Tuning a minibinder against a Listeria isomerase

The target is 1-(5-phosphoribosyl)-5-[(5-phosphoribosylamino)methylideneamino] imidazole-4-carboxamide isomerase from Listeria monocytogenes serotype 4b.

Target sequence: MQIFPAIDLKNGQCVRLFQGDFSKKTVVNEDPIAQAKAFATDGATYLHIVDLDGALEGRPINLEIIQRMKKAAKIPVQVGGGIRSMAQVDYYLESGIDRVIIGSAALTDPDFLRAAVQKYGAKIVAGIDAKNGFVATRGWLDVSQVSYLDLAKRMEKVGVETIIYTDISRDGTLTGPNLEQMANLKEHVKVSLIASGGVSSRADLEALAQLGLYGAIAGKALYNHDISMSDIVEVEQIAY

Starting binder sequence: SRLLTNEEVIKMGREAVERGEAEAFHQLLLDLIEEHKASMTPEELAEYEQRVDNFAEFARLYRSH

Here is the predicted structure of the unmutated complex.
Amino acid sequence: MQIFPAIDLKNGQCVRLFQGDFSKKTVVNEDPIAQAKAFATDGATYLHIVDLDGALEGRPINLEIIQRMKKAAKIPVQVGGGIRSMAQVDYYLESGIDRVIIGSAALTDPDFLRAAVQKYGAKIVAGIDAKNGFVATRGWLDVSQVSYLDLAKRMEKVGVETIIYTDISRDGTLTGPNLEQMANLKEHVKVSLIASGGVSSRADLEALAQLGLYGAIAGKALYNHDISMSDIVEVEQIAY
Amino acid sequence: SRLLTNEEVIKMGREAVERGEAEAFHQLLLDLIEEHKASMTPEELAEYEQRVDNFAEFARLYRSH
Repeated sequence: MQIFPAIDLKNGQCVRLFQGDFSKKTVVNEDPIAQAKAFATDGATYLHIVDLDGALEGRPINLEIIQRMKKAAKIPVQVGGGIRSMAQVDYYLESGIDRVIIGSAALTDPDFLRAAVQKYGAKIVAGIDAKNGFVATRGWLDVSQVSYLDLAKRMEKVGVETIIYTDISRDGTLTGPNLEQMANLKEHVKVSLIASGGVSSRADLEALAQLGLYGAIAGKALYNHDISMSDIVEVEQIAY
Repeated sequence: SRLLTNEEVIKMGREAVERGEAEAFHQLLLDLIEEHKASMTPEELAEYEQRVDNFAEFARLYRSH
């Protein structure tokens, strides 16, 4: 199973939340290029990068920094945050980024998703965020009547090869990923599945690997030292 | 109450997420749109709805560590 260390970019810097209290949040004064290189040195083989500035502004903000991160790490990177048009997809992929992640726009603009997949194939990753099994729109604040399975099947039919799934009901709960929903997705679609959100321990990564998933994203638990890069390397080597 | 500018949504939205008040700010944006939608063109409404969508995506991604 491929495990993706996550790097979130805000104000051009790597952002980590060490205590969960926003009044005590410390912006790590760490060069995101140095962080990408450190993960690669410690055995990472693929990075998950989120442009938080880009999401908020609705356009790419940190592409130059992301290119430097990829150059320093010398491993593949995938990028999400605010990708809503073919021009933005072209901008990322023509600049040497390995995959782009289309989030909520995958539901709200199916013609855009189809055009992106037709042009770039496997370089397009689709994100599904769901609450109680229904696809969330506008983050977690609005919930559609579309089930996560129905959207995943629609994405597969369009030609999407990789889906990142997040059960947003588990964000910040420390209850681990939604193994039941991930197993159900695995049974109903043939696309590569990446679990996101709720990963809190090495045991969570091992449980996801036992399901036969393509991948998992490791964020907060890695920065809190609940999971080490050694744990990631070892779990990636487990054959199921 | 008046509609917020794009700069105000970005600044206040960032502060609201950092304080754990993203839901309250999202509801404020929706309430402002509802209050003013009768006086907006379809293009203006679409622009404000895009600002709400950008904020919601930011708030979601900020929490997804």

All structures and binding effects described here are predicted by computation; none has been measured at the bench.

The first step swaps H26Y in the binder's second helix, and the result is a better predicted binder. Histidine rests against target L141 alone, whereas the longer tyrosine also reaches target R138. Binder E49 and V52 now engage that arginine too, E49 through a salt bridge and a backbone hydrogen bond. The gain probably comes from this fuller enclosure of the arginine. The design becomes the incumbent, the best so far, on which new swaps are made until another outranks it.

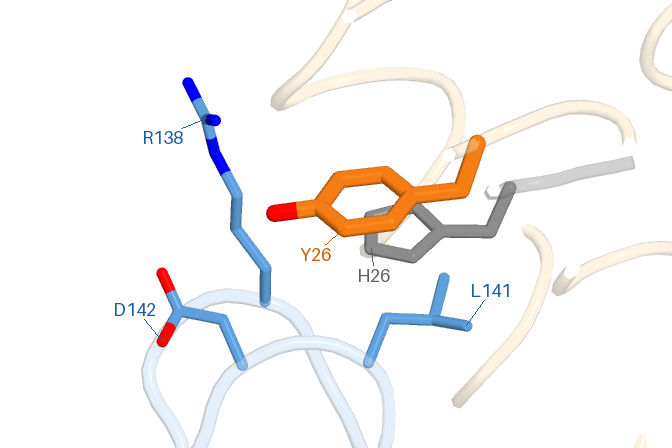
H26Y beside target R138, L141 and D142, with the old side chain in gray, the new one in orange and target residues in blue. These views use one predicted model apiece and draw its polar contacts as dashes; a bond that most other predictions lack is treated as absent in the text.

With L61Q, in the third helix, the design ranks lower. Glutamine keeps leucine's contact with target V50 and adds target L52, but a polar amide is probably ill suited to these hydrocarbon neighbors. Binder E57 also loses its salt bridge to target R84 and its hydrogen bond to the backbone of target G82. Leucine stays.

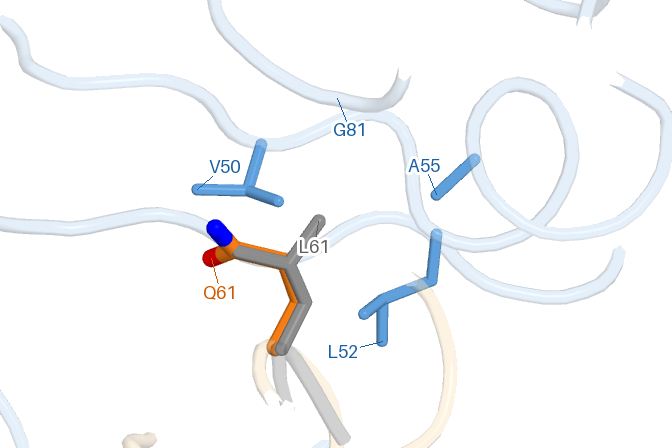
L61Q among target V50, L52, A55 and G81.

N54S and A59F enter the third helix together, and the modelled interaction gets much weaker. Binder position 54 only grazes the target with either residue. At position 59, alanine lies against target W140, while phenylalanine meets target L141 instead, and binder A22 and E23 lose their packing on that loop. The large ring may crowd the loop, although neither swap is tested alone. Both are discarded.

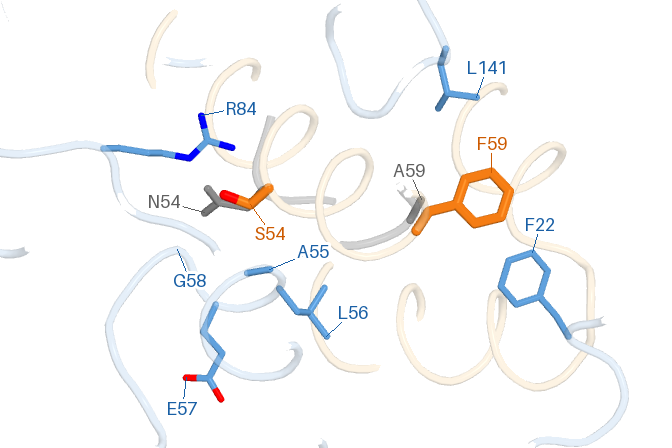
N54S and A59F with target A55, L56, R84 and L141.

I10F, in the first helix, leaves the ranking about the same. Phenylalanine covers target L56 and E57 just as isoleucine does, and contacts elsewhere are both gained and lost. The extra bulk seems tolerated without being useful, so the incumbent stands.

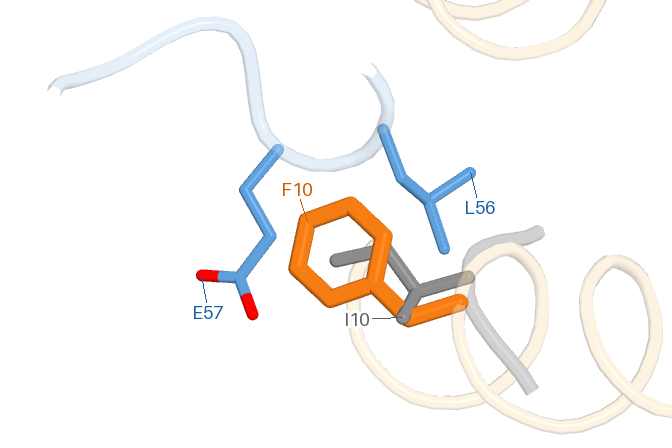
I10F next to target L56 and E57.

Farther along that helix, V17L gives a poorer predicted binder and is dropped. Valine has no lasting contact with the target, and leucine merely brushes target F22. Binder R14 loses its packing against target K10, and binder E49 its backbone hydrogen bond to target R138, but other contacts form. No clear cause emerges.

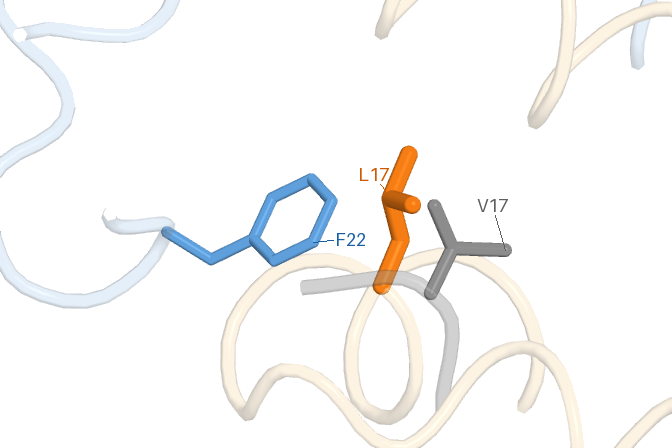
V17L near target F22.

The swap D53A, in the binder's third helix, is computed to be roughly neutral. Aspartate makes a salt bridge with target R138 and a backbone hydrogen bond with target R84, while alanine only skims the latter. The lost bridge may be dispensable because binder E49 still pairs with the same arginine. The incumbent keeps its aspartate.

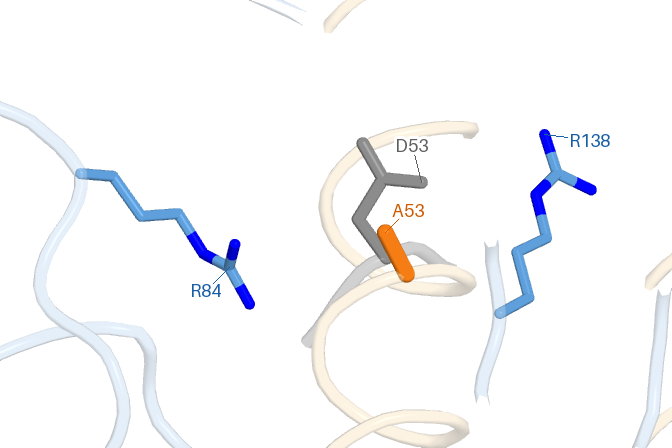
D53A with target R84 and R138.

R14W, in the first helix, makes the modelled interaction stronger. Arginine forms a salt bridge with target D53 but also holds a positive charge close to target K10. Tryptophan gives up the bridge, keeps the packing against target K10 and L56, and extends it to target L52. Binder F55 and F58 also gain contacts with target L56 and A55, respectively. A broad, uncharged ring plausibly suits this leucine-rich patch. Relief of repulsion is unlikely to be the whole explanation, since I10F also separates the two charges, without benefit. R14W joins H26Y in the incumbent.

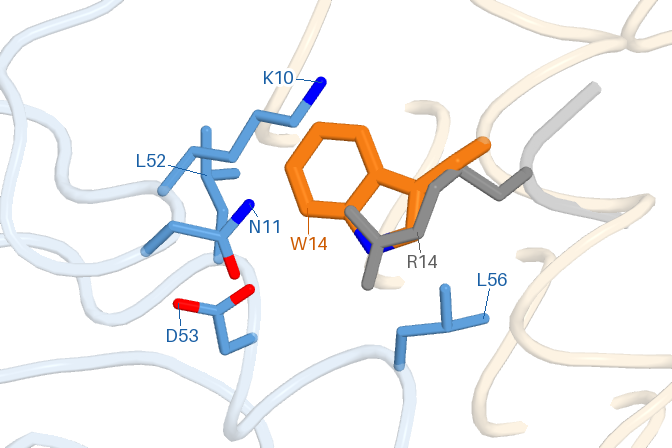
R14W among target K10, L52, D53 and L56.

The next swap, I10G, is computed to be unfavorable. Isoleucine spans target L56 and E57, whereas glycine hardly reaches the leucine. Glycine also tends to destabilize helices. Given that phenylalanine is tolerated here, the position appears to need a substantial hydrophobic side chain, and isoleucine remains.

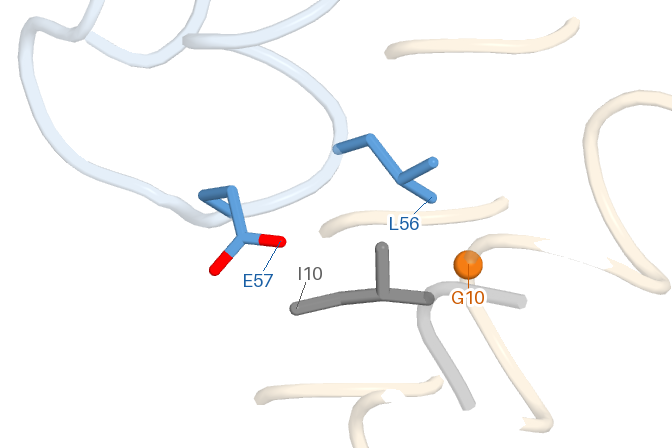
I10G beside target L56 and E57.

Y62I, near the end of the third helix, ranks about level with the incumbent and is not adopted. Isoleucine retains tyrosine's contact with target L17 and adds target L52. Meanwhile binder W14 trades target L52 and L56 for target V15 and T26, and binder E18 loses its salt bridge to target K10. These gains and losses may simply cancel.

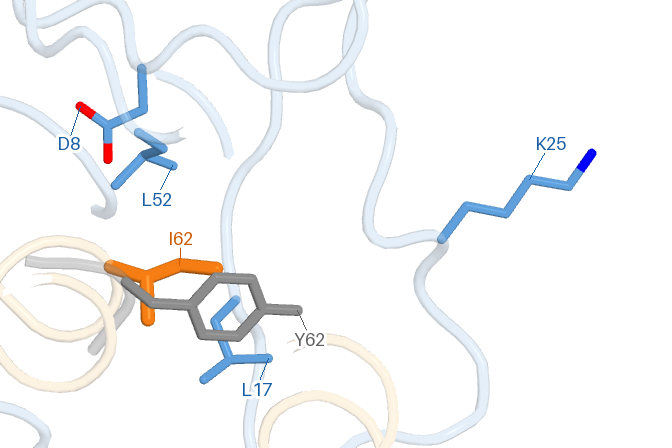
Y62I with target D8, L17, K25 and L52.

Pairing N6Y in the first helix with L30I in the second, the design ranks higher. Asparagine makes no consistent contact, but tyrosine lies against target E57 and hydrogen bonds to its backbone, as a long ring tipped with a hydroxyl is well equipped to do. Binder position 30 only brushes target R138 before and after. The contacts point toward N6Y, though the credit cannot be divided without separate tests. Binder R60 loses its hold on target T166, yet the pair is carried forward in the new incumbent.

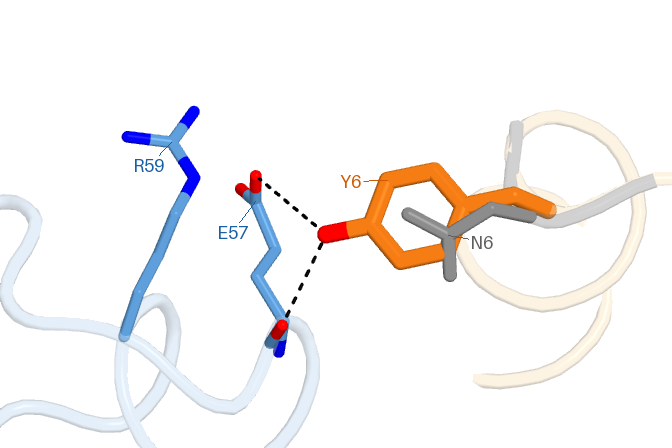
N6Y beside target E57 and R59.

R19K, in the first helix, leaves predicted binding essentially unchanged. Neither side chain steadily touches the target, and the positive charge is conserved. A new contact between binder Y62 and target K25 brings no evident advantage, and arginine is retained.

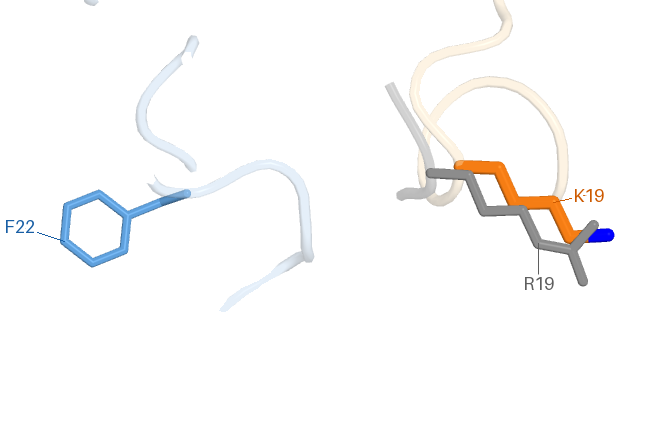
R19K shown with target F22.

When R19K is combined with F58M in the third helix, the modelled interaction gets weaker. The lysine again makes no steady contact and is neutral alone, which implicates F58M. Methionine touches the same target residues as phenylalanine, L52, A55 and L56, so the difference may lie in the quality of the fit: a rigid, flat ring could fill this patch better than a flexible chain. Neither swap is kept.

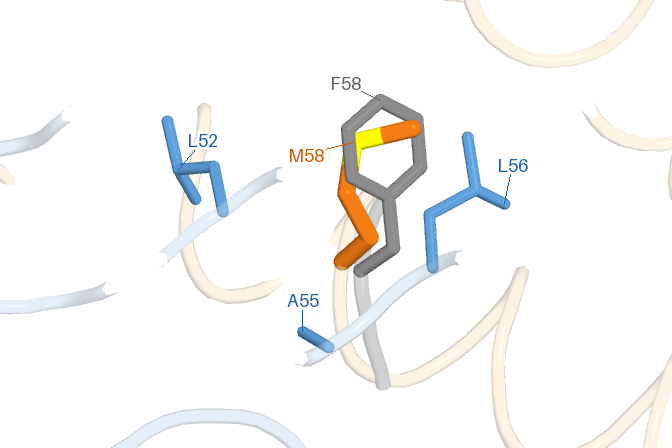
F58M against target L52, A55 and L56.

In the second helix, A22I has little effect on the ranking. Alanine and isoleucine both lean on target W140. Binder E23 gains a hydrogen bond to that tryptophan and binder Q50 meets target R84, with no apparent payoff. There seems to be room for a larger residue, but the incumbent is unchanged.

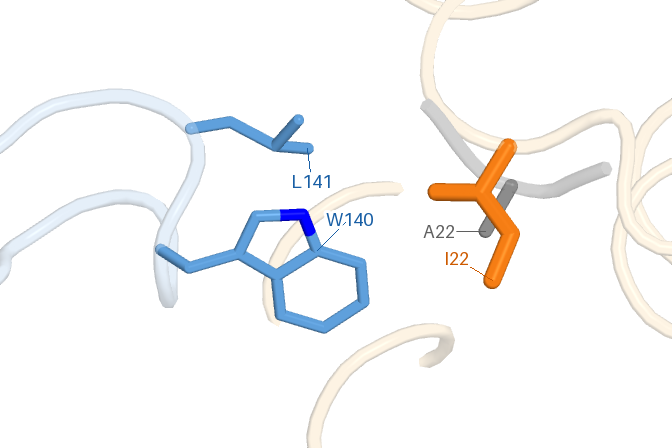
A22I next to target W140 and L141.

L61P produces a far poorer predicted binder and is rejected. Leucine sits against target V50, but with proline the binder cannot be placed reliably, so there are no new contacts to interpret. Proline lacks the backbone amide hydrogen used in helical hydrogen bonding, and it probably distorts the third helix, which supplies much of the interface.

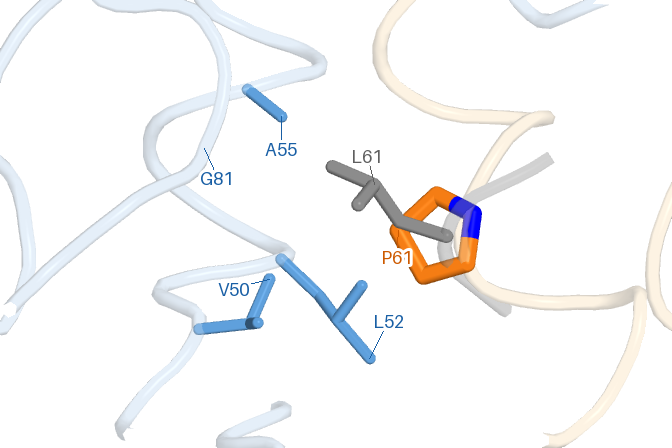
L61P with target V50, L52, A55 and G81.

Together, E23R in the second helix and E49P in the third are computed to be unfavorable. Arginine keeps glutamate's contact with target L141 but not with target W140, and proline forfeits the salt bridge to target R138. Binder V52 also leaves that arginine, and binder R60 loses its bridge to target D171. The charge changes, a disturbed helix or both could be responsible. The two glutamates stay.

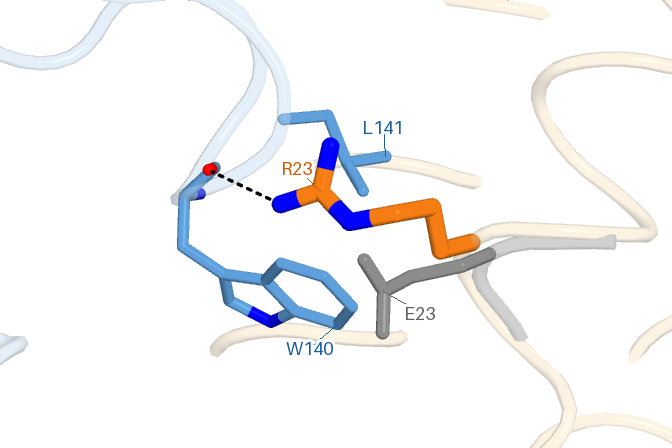
E23R beside target W140 and L141.

A design carrying E18D in the first helix and A56L in the third ranks lower. The shorter aspartate preserves the salt bridge to target K10. Leucine extends alanine's contact with target R138 to target G139 and W140, but binder V52 loses target R138 and binder R60 loses its bridge to target D171. Leucine may gain its contacts by displacing its neighbors, though the pairing leaves the cause uncertain. The incumbent holds.

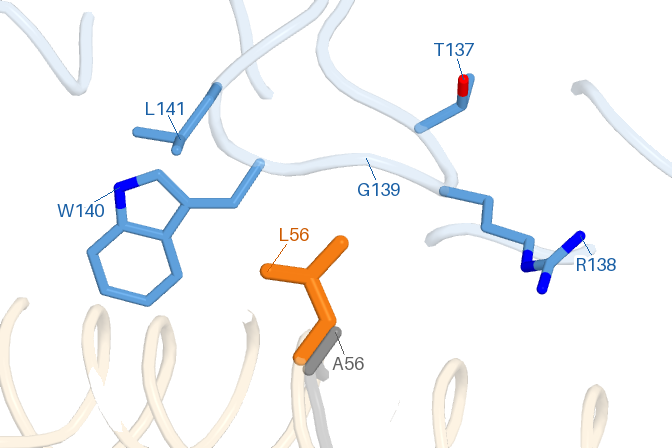
A56L along the target loop from T137 to L141.

With F58T and Y62I, both in the third helix, the modelled interaction weakens. Threonine touches target L56 and hydrogen bonds to its backbone, but gives up phenylalanine's packing against target L52 and A55. Isoleucine keeps the contact that tyrosine now makes with target L52 and adds target L17. The salt bridges from binder E18 to target K10 and from binder E49 to target R138 disappear. Since Y62I is neutral on an earlier incumbent and F58M also appears harmful, loss of the ring at position 58 is the likelier cause. Both swaps are set aside.

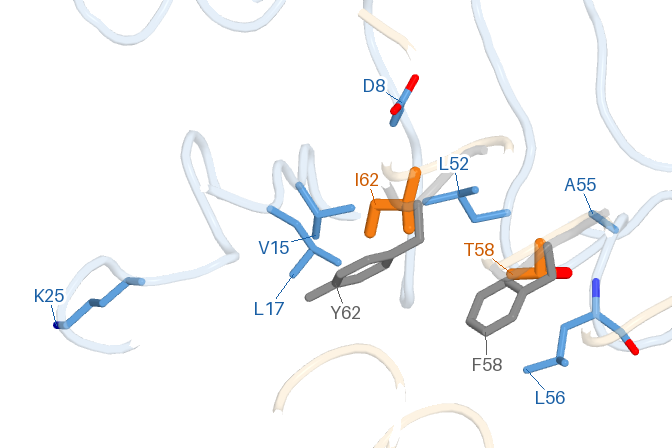
F58T and Y62I with target L17, L52, A55 and L56.

The best design overall carries N6Y, R14W, H26Y and L30I. It ranks far higher than the starting binder, and its interface is predicted with confidence.

Final binder sequence: SRLLTYEEVIKMGWEAVERGEAEAFYQLLIDLIEEHKASMTPEELAEYEQRVDNFAEFARLYRSH

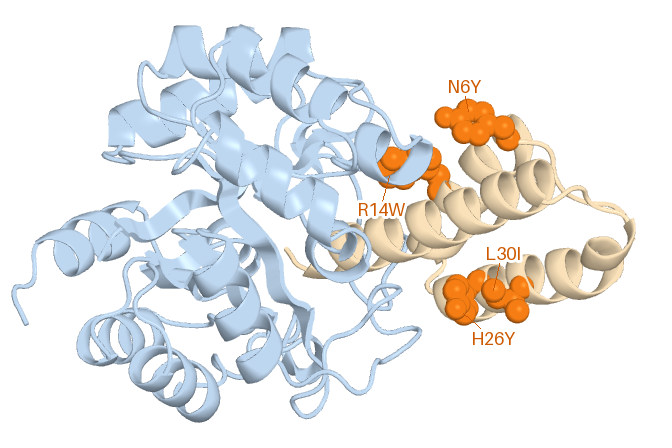
The final complex, with the target in pale blue, the binder in pale orange and side chains that differ from the start as orange spheres.

The predictions favor a binder that covers the target's L52 to E57 stretch with large hydrophobic and aromatic side chains: tryptophan at binder position 14, phenylalanine at 58, isoleucine or phenylalanine at 10, and probably tyrosine at 6. At the target's R138 to L141 loop, they favor tyrosine at binder position 26, supported by binder E23, E49 and V52. They also prefer leucine at binder position 61, against target V50. Charged partners complete the modelled interface, with binder E57 meeting target R84 and binder R60 meeting target D129 and D171, although no swap tests these directly.

The predictions argue against glycine at binder position 10, leucine at 17, removal of the ring at 58, glutamine at 61 and proline in the third helix. More tentatively, since the evidence comes from paired swaps, they favor keeping binder positions 56 and 59 small, leaving the target loop room to settle against the surrounding side chains.